Changes to a minibinder against a Staphylococcus AP2/ERF domain-containing protein

The starting design is a helical minibinder of 71 residues that meets its target, an AP2/ERF domain-containing protein from Staphylococcus, through its first two helices. Nothing here is measured: the structures and all effects on binding are model predictions.

Target sequence: MKKIYIENIDDYILVDDEDFERVNFYKWHKSYAHDTQRFLAQILGKKTALPVFILNNQYAYQKVKNNDFTRGNLGADKHSFRYRAPQKNSSSKYKGVSYDSKHNKWVASIYAEGEKKYLGRFVDEKECAKAYNKAVQKYWGGDGYLNDV

Starting design: SRRRNRRIMALYAADYFAIRRHAPGDRDMIRRFLLAIARPVREQPQFRAALEEHRGEGFAEEDTRIVREAL

Predicted complex (target, then binder):
Amino acid sequence: MKKIYIENIDDYILVDDEDFERVNFYKWHKSYAHDTQRFLAQILGKKTALPVFILNNQYAYQKVKNNDFTRGNLGADKHSFRYRAPQKNSSSKYKGVSYDSKHNKWVASIYAEGEKKYLGRFVDEKECAKAYNKAVQKYWGGDGYLNDV
Amino acid sequence: SRRRNRRIMALYAADYFAIRRHAPGDRDMIRRFLLAIARPVREQPQFRAALEEHRGEGFAEEDTRIVREAL
Repeated sequence: MKKIYIENIDDYILVDDEDFERVNFYKWHKSYAHDTQRFLAQILGKKTALPVFILNNQYAYQKVKNNDFTRGNLGADKHSFRYRAPQKNSSSKYKGVSYDSKHNKWVASIYAEGEKKYLGRFVDEKECAKAYNKAVQKYWGGDGYLNDV
Repeated sequence: SRRRNRRIMALYAADYFAIRRHAPGDRDMIRRFLLAIARPVREQPQFRAALEEHRGEGFAEEDTRIVREAL
């Protein structure tokens, strides 16, 4: 495990010994956006995230958001968005559910097969949450976040 | 493990050829990359094998010589 010092801060990241030379060849900088720190470099004219570079995988991510970029703290998952919980500032605590104030109804939707699928409108917010869970079963075989209903 | 090491050496070889393709006349960047690779990477047989495996019709004798001279 080796340290690489970051250009725009007085700090460092940790990498595995075998990844050190290829990571250290480029200049990495810390960027802070959407309440999340990221480590980025310009690599051959392309802005590249550090996990993506280490794994050579566009779906690479850091398991714990810290300065540890050893392979034990890295994963890759094409479908990581399926497991993401509802966002804090959403109109509903349920994933895939939003309020349509124009029609005074809750709307259920899911991103599947490359597009947004409308699952229905309901007076009852929990019925939307159940509709989302059915869609997770339909499109992904239950392999995603499920609402607690 | 030997499988993990082979995979990582293939990434170093891919990095080399990505630099070569992006700036084909920039011999200084190619040399800086090869010099920056510490002896534990540069002298590994798996790295040399990975370079040869990424060799295409456009992999010139000059590229082979640069790799040999750096190793």

On the binder's first helix, R4 forms salt bridges with target D16 and E18, and D15 with target R22. Binder Y12 hydrogen-bonds to the backbone of target E18, E21 and R22, while binder I19 and H22 rest against target L44. From the second helix, M29, R32, F33 and A36 gather around target F25. Each design below is made from, and compared with, the best so far, called the parent. Residues belong to the binder unless marked as the target's.

1. With H22N and M29L, predicted affinity is higher. N22 touches target L44 as the histidine did. L29 keeps methionine's contact with target F25 but no longer reaches target L44, and D15 gains a contact with target F53. Leucine may suit the aromatic ring by being less flexible, although neither change is tested alone. This design becomes the parent.

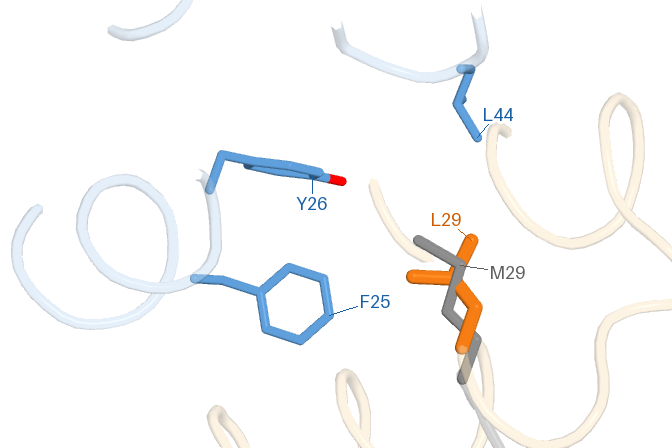
M29L near target F25, Y26 and L44, with the old side chain gray, the new one orange and target residues blue. Each close-up shows one of several predicted models, with close polar atoms joined by dashes; the description keeps to bonds found in a majority of the models.

2. D15E and F33Y are expected to hurt greatly, and the model cannot place the binder reliably. In the parent, D15 pairs with target R22 and touches target F53, while F33 lies against target F25. A longer acid may misalign the salt bridge, or the added hydroxyl may sit poorly among nonpolar neighbours.

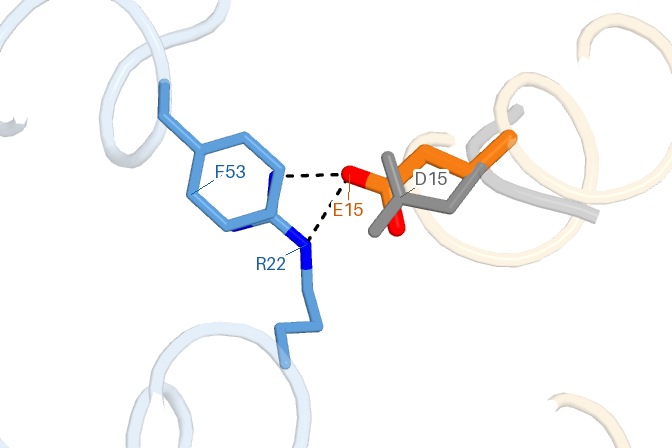
D15E beside target R22 and F53.

3. The design carrying Y12E, N22D and F33M is far less likely to bind, by the model, and has no dependable pose. The changes remove the tyrosine that bonds to the backbone of target E18 and R22, put a charge beside target L44 and take a ring away from target F25. Glutamate in an already acidic patch is a plausible liability.

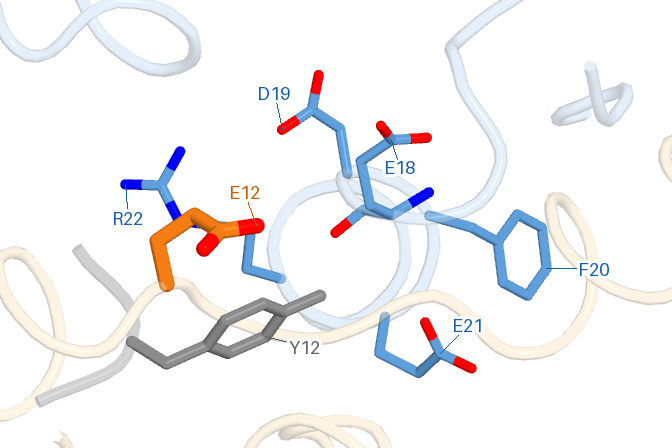
Y12E laid onto the parent's pose, near target E18, E21 and R22.

4. After I19L and F33M, the modelled interface deteriorates sharply, leaving the binder's position uncertain. The original residues touch target L44 and F25, respectively. Both replacements are hydrophobic, so shape presumably matters at one site or both.

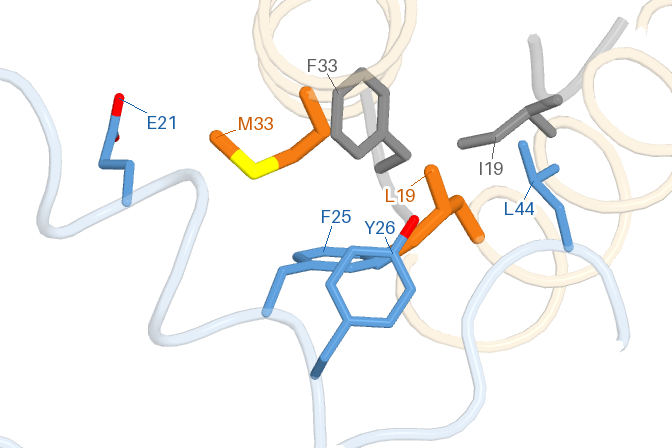
F33M and I19L near target F25, Y26 and L44.

5. L34A and P40L make predicted affinity much higher. Position 34 has no lasting target contact with either residue. P40 touched target E21, whereas L40 lies against target E18. New contacts follow: R39 meets target E21, E43 forms a salt bridge with target K2, and Q44 hydrogen-bonds to the backbone of target D17. R4 loses target D16, and A36 eases away from target F25. Removing proline may let the second helix settle more regularly, though L34A could also contribute. Both changes are carried forward.

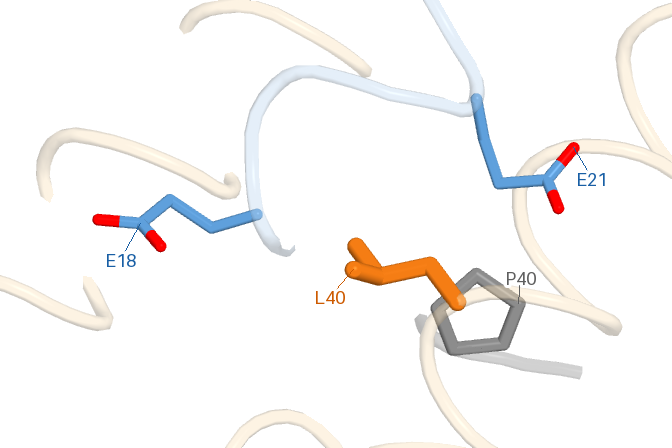
P40L beside target E18 and E21.

6. Together, I8V, R32F and A36E are predicted to be very harmful, and no trustworthy pose emerges. Valine shortens a side chain that rests on target E18, and phenylalanine replaces a flexible arginine against target F25. A36 only grazes target E21 and F25, so glutamate there may bring crowding and repulsion.

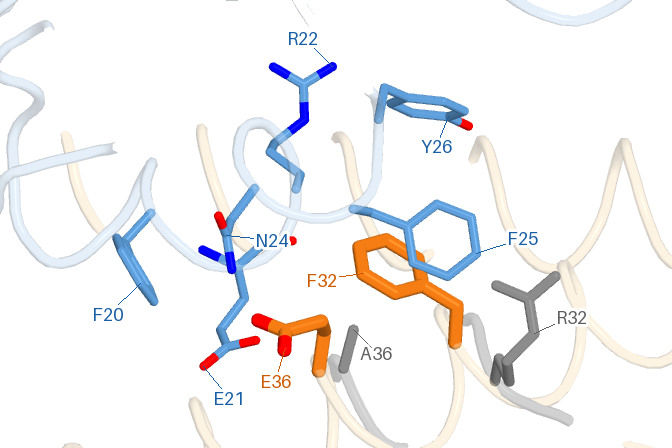
R32F and A36E laid onto the parent's pose, near target E21 and F25.

7. Y12K with A18V gives much lower predicted affinity and no reliable placement. Lysine might seem suited to an acidic patch, but it probably cannot reproduce the tyrosine's backbone bonds and its fit against target E21 and R22. Valine also adds bulk where A18 only brushes target L44.

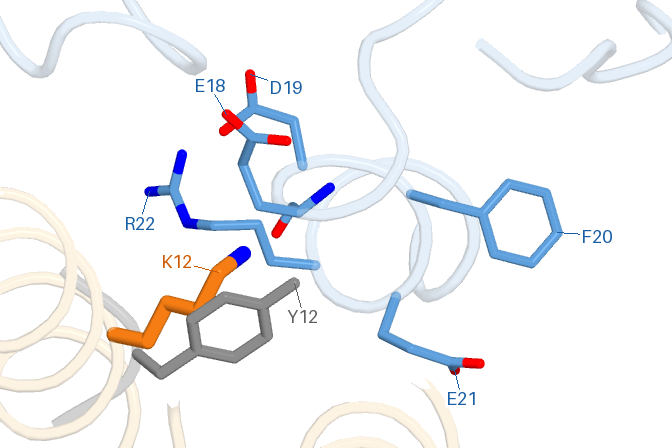
Y12K laid onto the parent's pose, near target E18, E21 and R22.

8. With R4L, Y12L and L40R, the modelled interface deteriorates greatly. L4 touches target D17 and E18 but gives up arginine's salt bridge to the latter. L12 still meets target R22 but, having no hydroxyl, loses the backbone bonds. R40 trades leucine's contact with target E18 for a salt bridge to target E21. The binder shifts: R7 pairs with target E18, L29 slides from target F25 to Y26, and contacts with target F53 and N56 disappear. The new charge pairs apparently do not repay these losses.

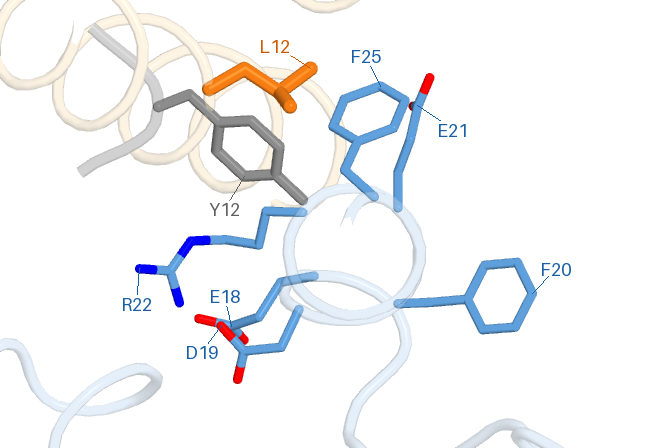
Y12L near target E18, E21 and R22.

9. D15T, A18G and Q44G leave the design much less likely to bind, by the model, with its pose unresolved. Threonine lacks the charge that pairs D15 with target R22. Glycine may loosen the first helix at position 18, and at position 44 it removes a loop side chain that lies against target D17.

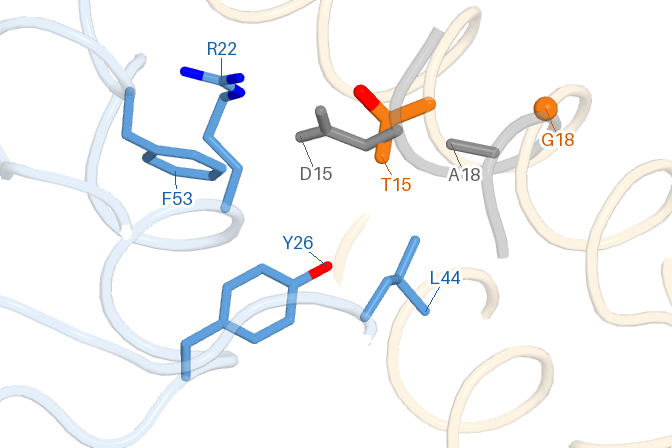
D15T and A18G laid onto the parent's pose, near target R22, L44 and F53.

10. R55L, G56R and E61R are expected to help. These positions, in the third and fourth helices, make no persistent target contact before or after, and the only gain is that L40 also touches target E21. The contacts hardly explain the result; a steadier helix without glycine, or more positive charge opposite an acidic site, might. This design becomes the parent.

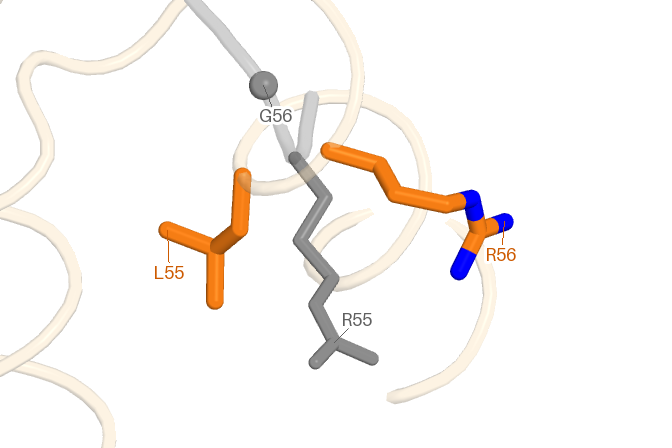
R55L and G56R, with no target residue close enough to be drawn.

11. Predicted affinity is far lower with I19F and L40E. F19 keeps isoleucine's contact with target L44 and also reaches target F25 and Y26. E40 stays against target E18 and E21 and bonds to the backbone of the latter, but brings like charges together. That repulsion, or crowding by the new ring, may outweigh the added contacts.

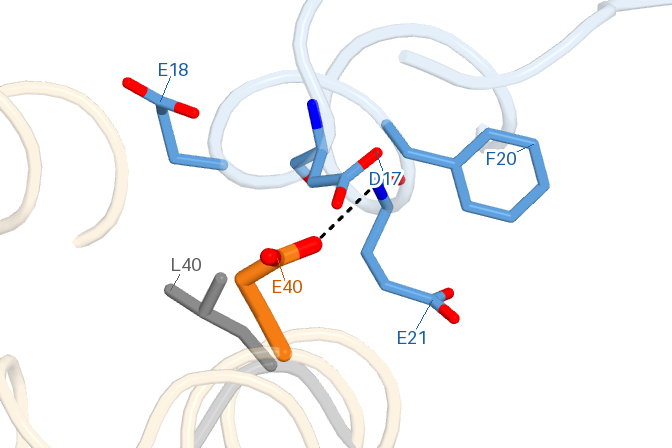
L40E near target D17, E18 and E21.

12. Y12Q and F33W are predicted to be strongly harmful. Q12 still touches target R22 but loses target E21 and the tyrosine's backbone bonds. W33 keeps target F25 but, unlike phenylalanine, misses target R22. Although R32 gains a hydrogen bond to the backbone of target F25, the looser hold around target R22 seems to count for more.

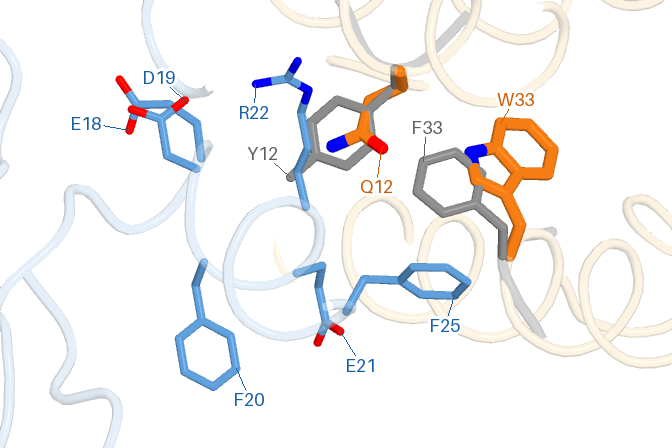
Y12Q and F33W near target E21, R22 and F25.

13. The combination of Y12R, F33Y and E43D is expected to hurt badly, and the model finds no convincing arrangement. R12 would put a positive charge where tyrosine lies against target R22, and Y33 adds a hydroxyl near target R22 and F25. Aspartate may be too short to keep E43's salt bridge with target K2.

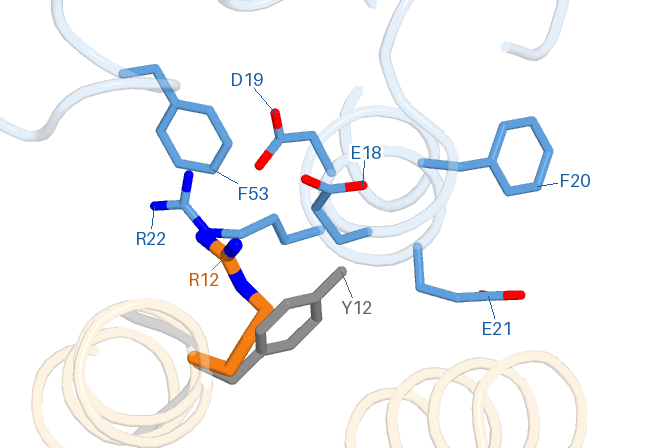
Y12R laid onto the parent's pose, near target E18, E21 and R22.

14. By the model, I8K, Y12E and F47N make binding far less likely, with no credible pose. In the parent, all three positions engage target E18, with F47 reaching it from the third helix. The polar replacements probably strip away its nonpolar cover, while E12 adds a like charge.

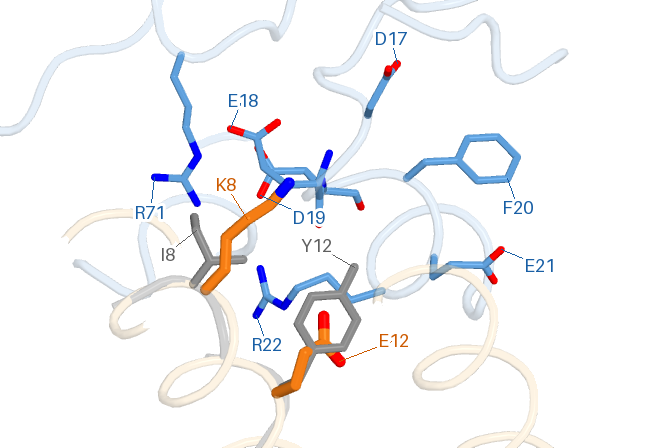
Y12E and I8K laid onto the parent's pose, near target E18, E21 and R22.

15. I19T and R39V bring a much lower predicted affinity, and the binder's placement becomes doubtful. Threonine offers target L44 less hydrophobic surface than isoleucine does. Valine cannot form the salt bridge that R39 makes with target E21 in the parent. Either loss could be responsible.

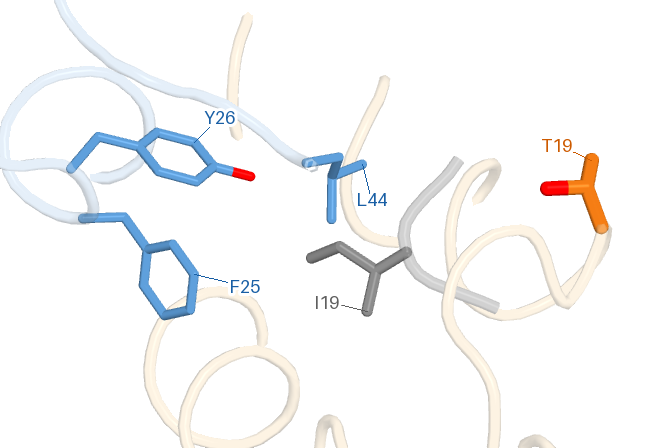
I19T laid onto the parent's pose, near target F25, Y26 and L44.

16. Under R4W and R39Y, the modelled interface deteriorates severely. W4 gives up the salt bridge with target E18 and only skims target R71. Y39 still lies against target E21 but cannot pair with its charge. Aromatic bulk appears to be a poor substitute for arginine at one or both sites.

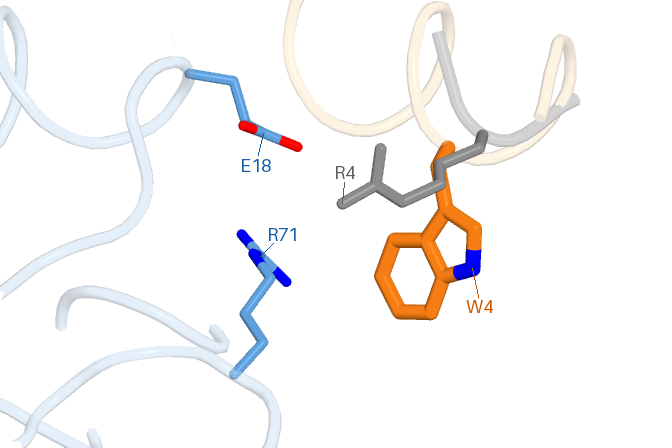
R4W near target E18 and R71.

17. R4Q and F33L are predicted to be harmless, leaving the design about level with the parent, which is retained. Q4 loses the salt bridge with target E18 and makes no lasting contact. L33 keeps target F25 but not R22, and L40 loses target E21. Meanwhile I19 reaches target F25, and R32 bonds to that residue's backbone. Neither the R4 salt bridge nor a ring at position 33 therefore seems essential, which casts suspicion on R39Y in design 16 and Y12Q in design 12.

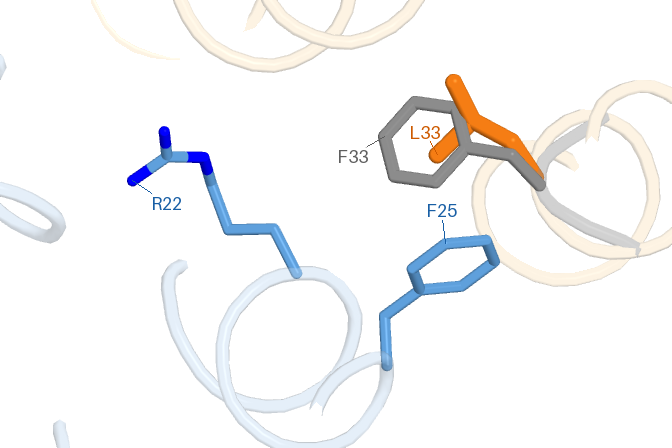
F33L beside target R22 and F25.

The best overall is design 10, which carries H22N, M29L, L34A, P40L, R55L, G56R and E61R. Its interface is modelled with confidence, and its predicted affinity is much higher than that of the starting design.

Final design: SRRRNRRIMALYAADYFAIRRNAPGDRDLIRRFALAIARLVREQPQFRAALEEHLREGFAREDTRIVREAL

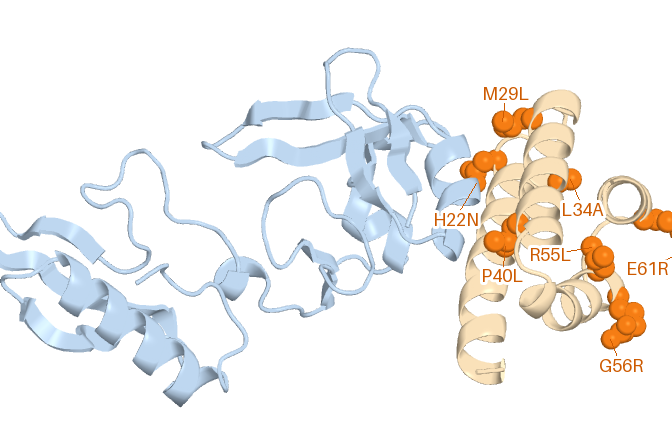
The final complex, with the target pale blue, the binder pale orange and side chains that differ from the start as orange spheres.

Against this target, the predictions favor a binder that covers the helix bearing target E18, E21, R22 and F25. Tyrosine at position 12 appears central, supplying both a ring and backbone hydrogen bonds; every design replacing it fares far worse, though always with other changes. I8, L40 and F47 give nonpolar cover to target E18, and I19 does so for target L44. Target F25 suits leucine at position 29 and phenylalanine or leucine at 33. The favored charge pairs are D15 with target R22, R39 with target E21 and E43 with target K2, supported by Q44 at the backbone of target D17, while R4 appears more dispensable. The predictions argue against proline or a charged residue at position 40, against new acids facing the target's glutamates, and against assuming that a similar or larger side chain will serve at position 15 or 19.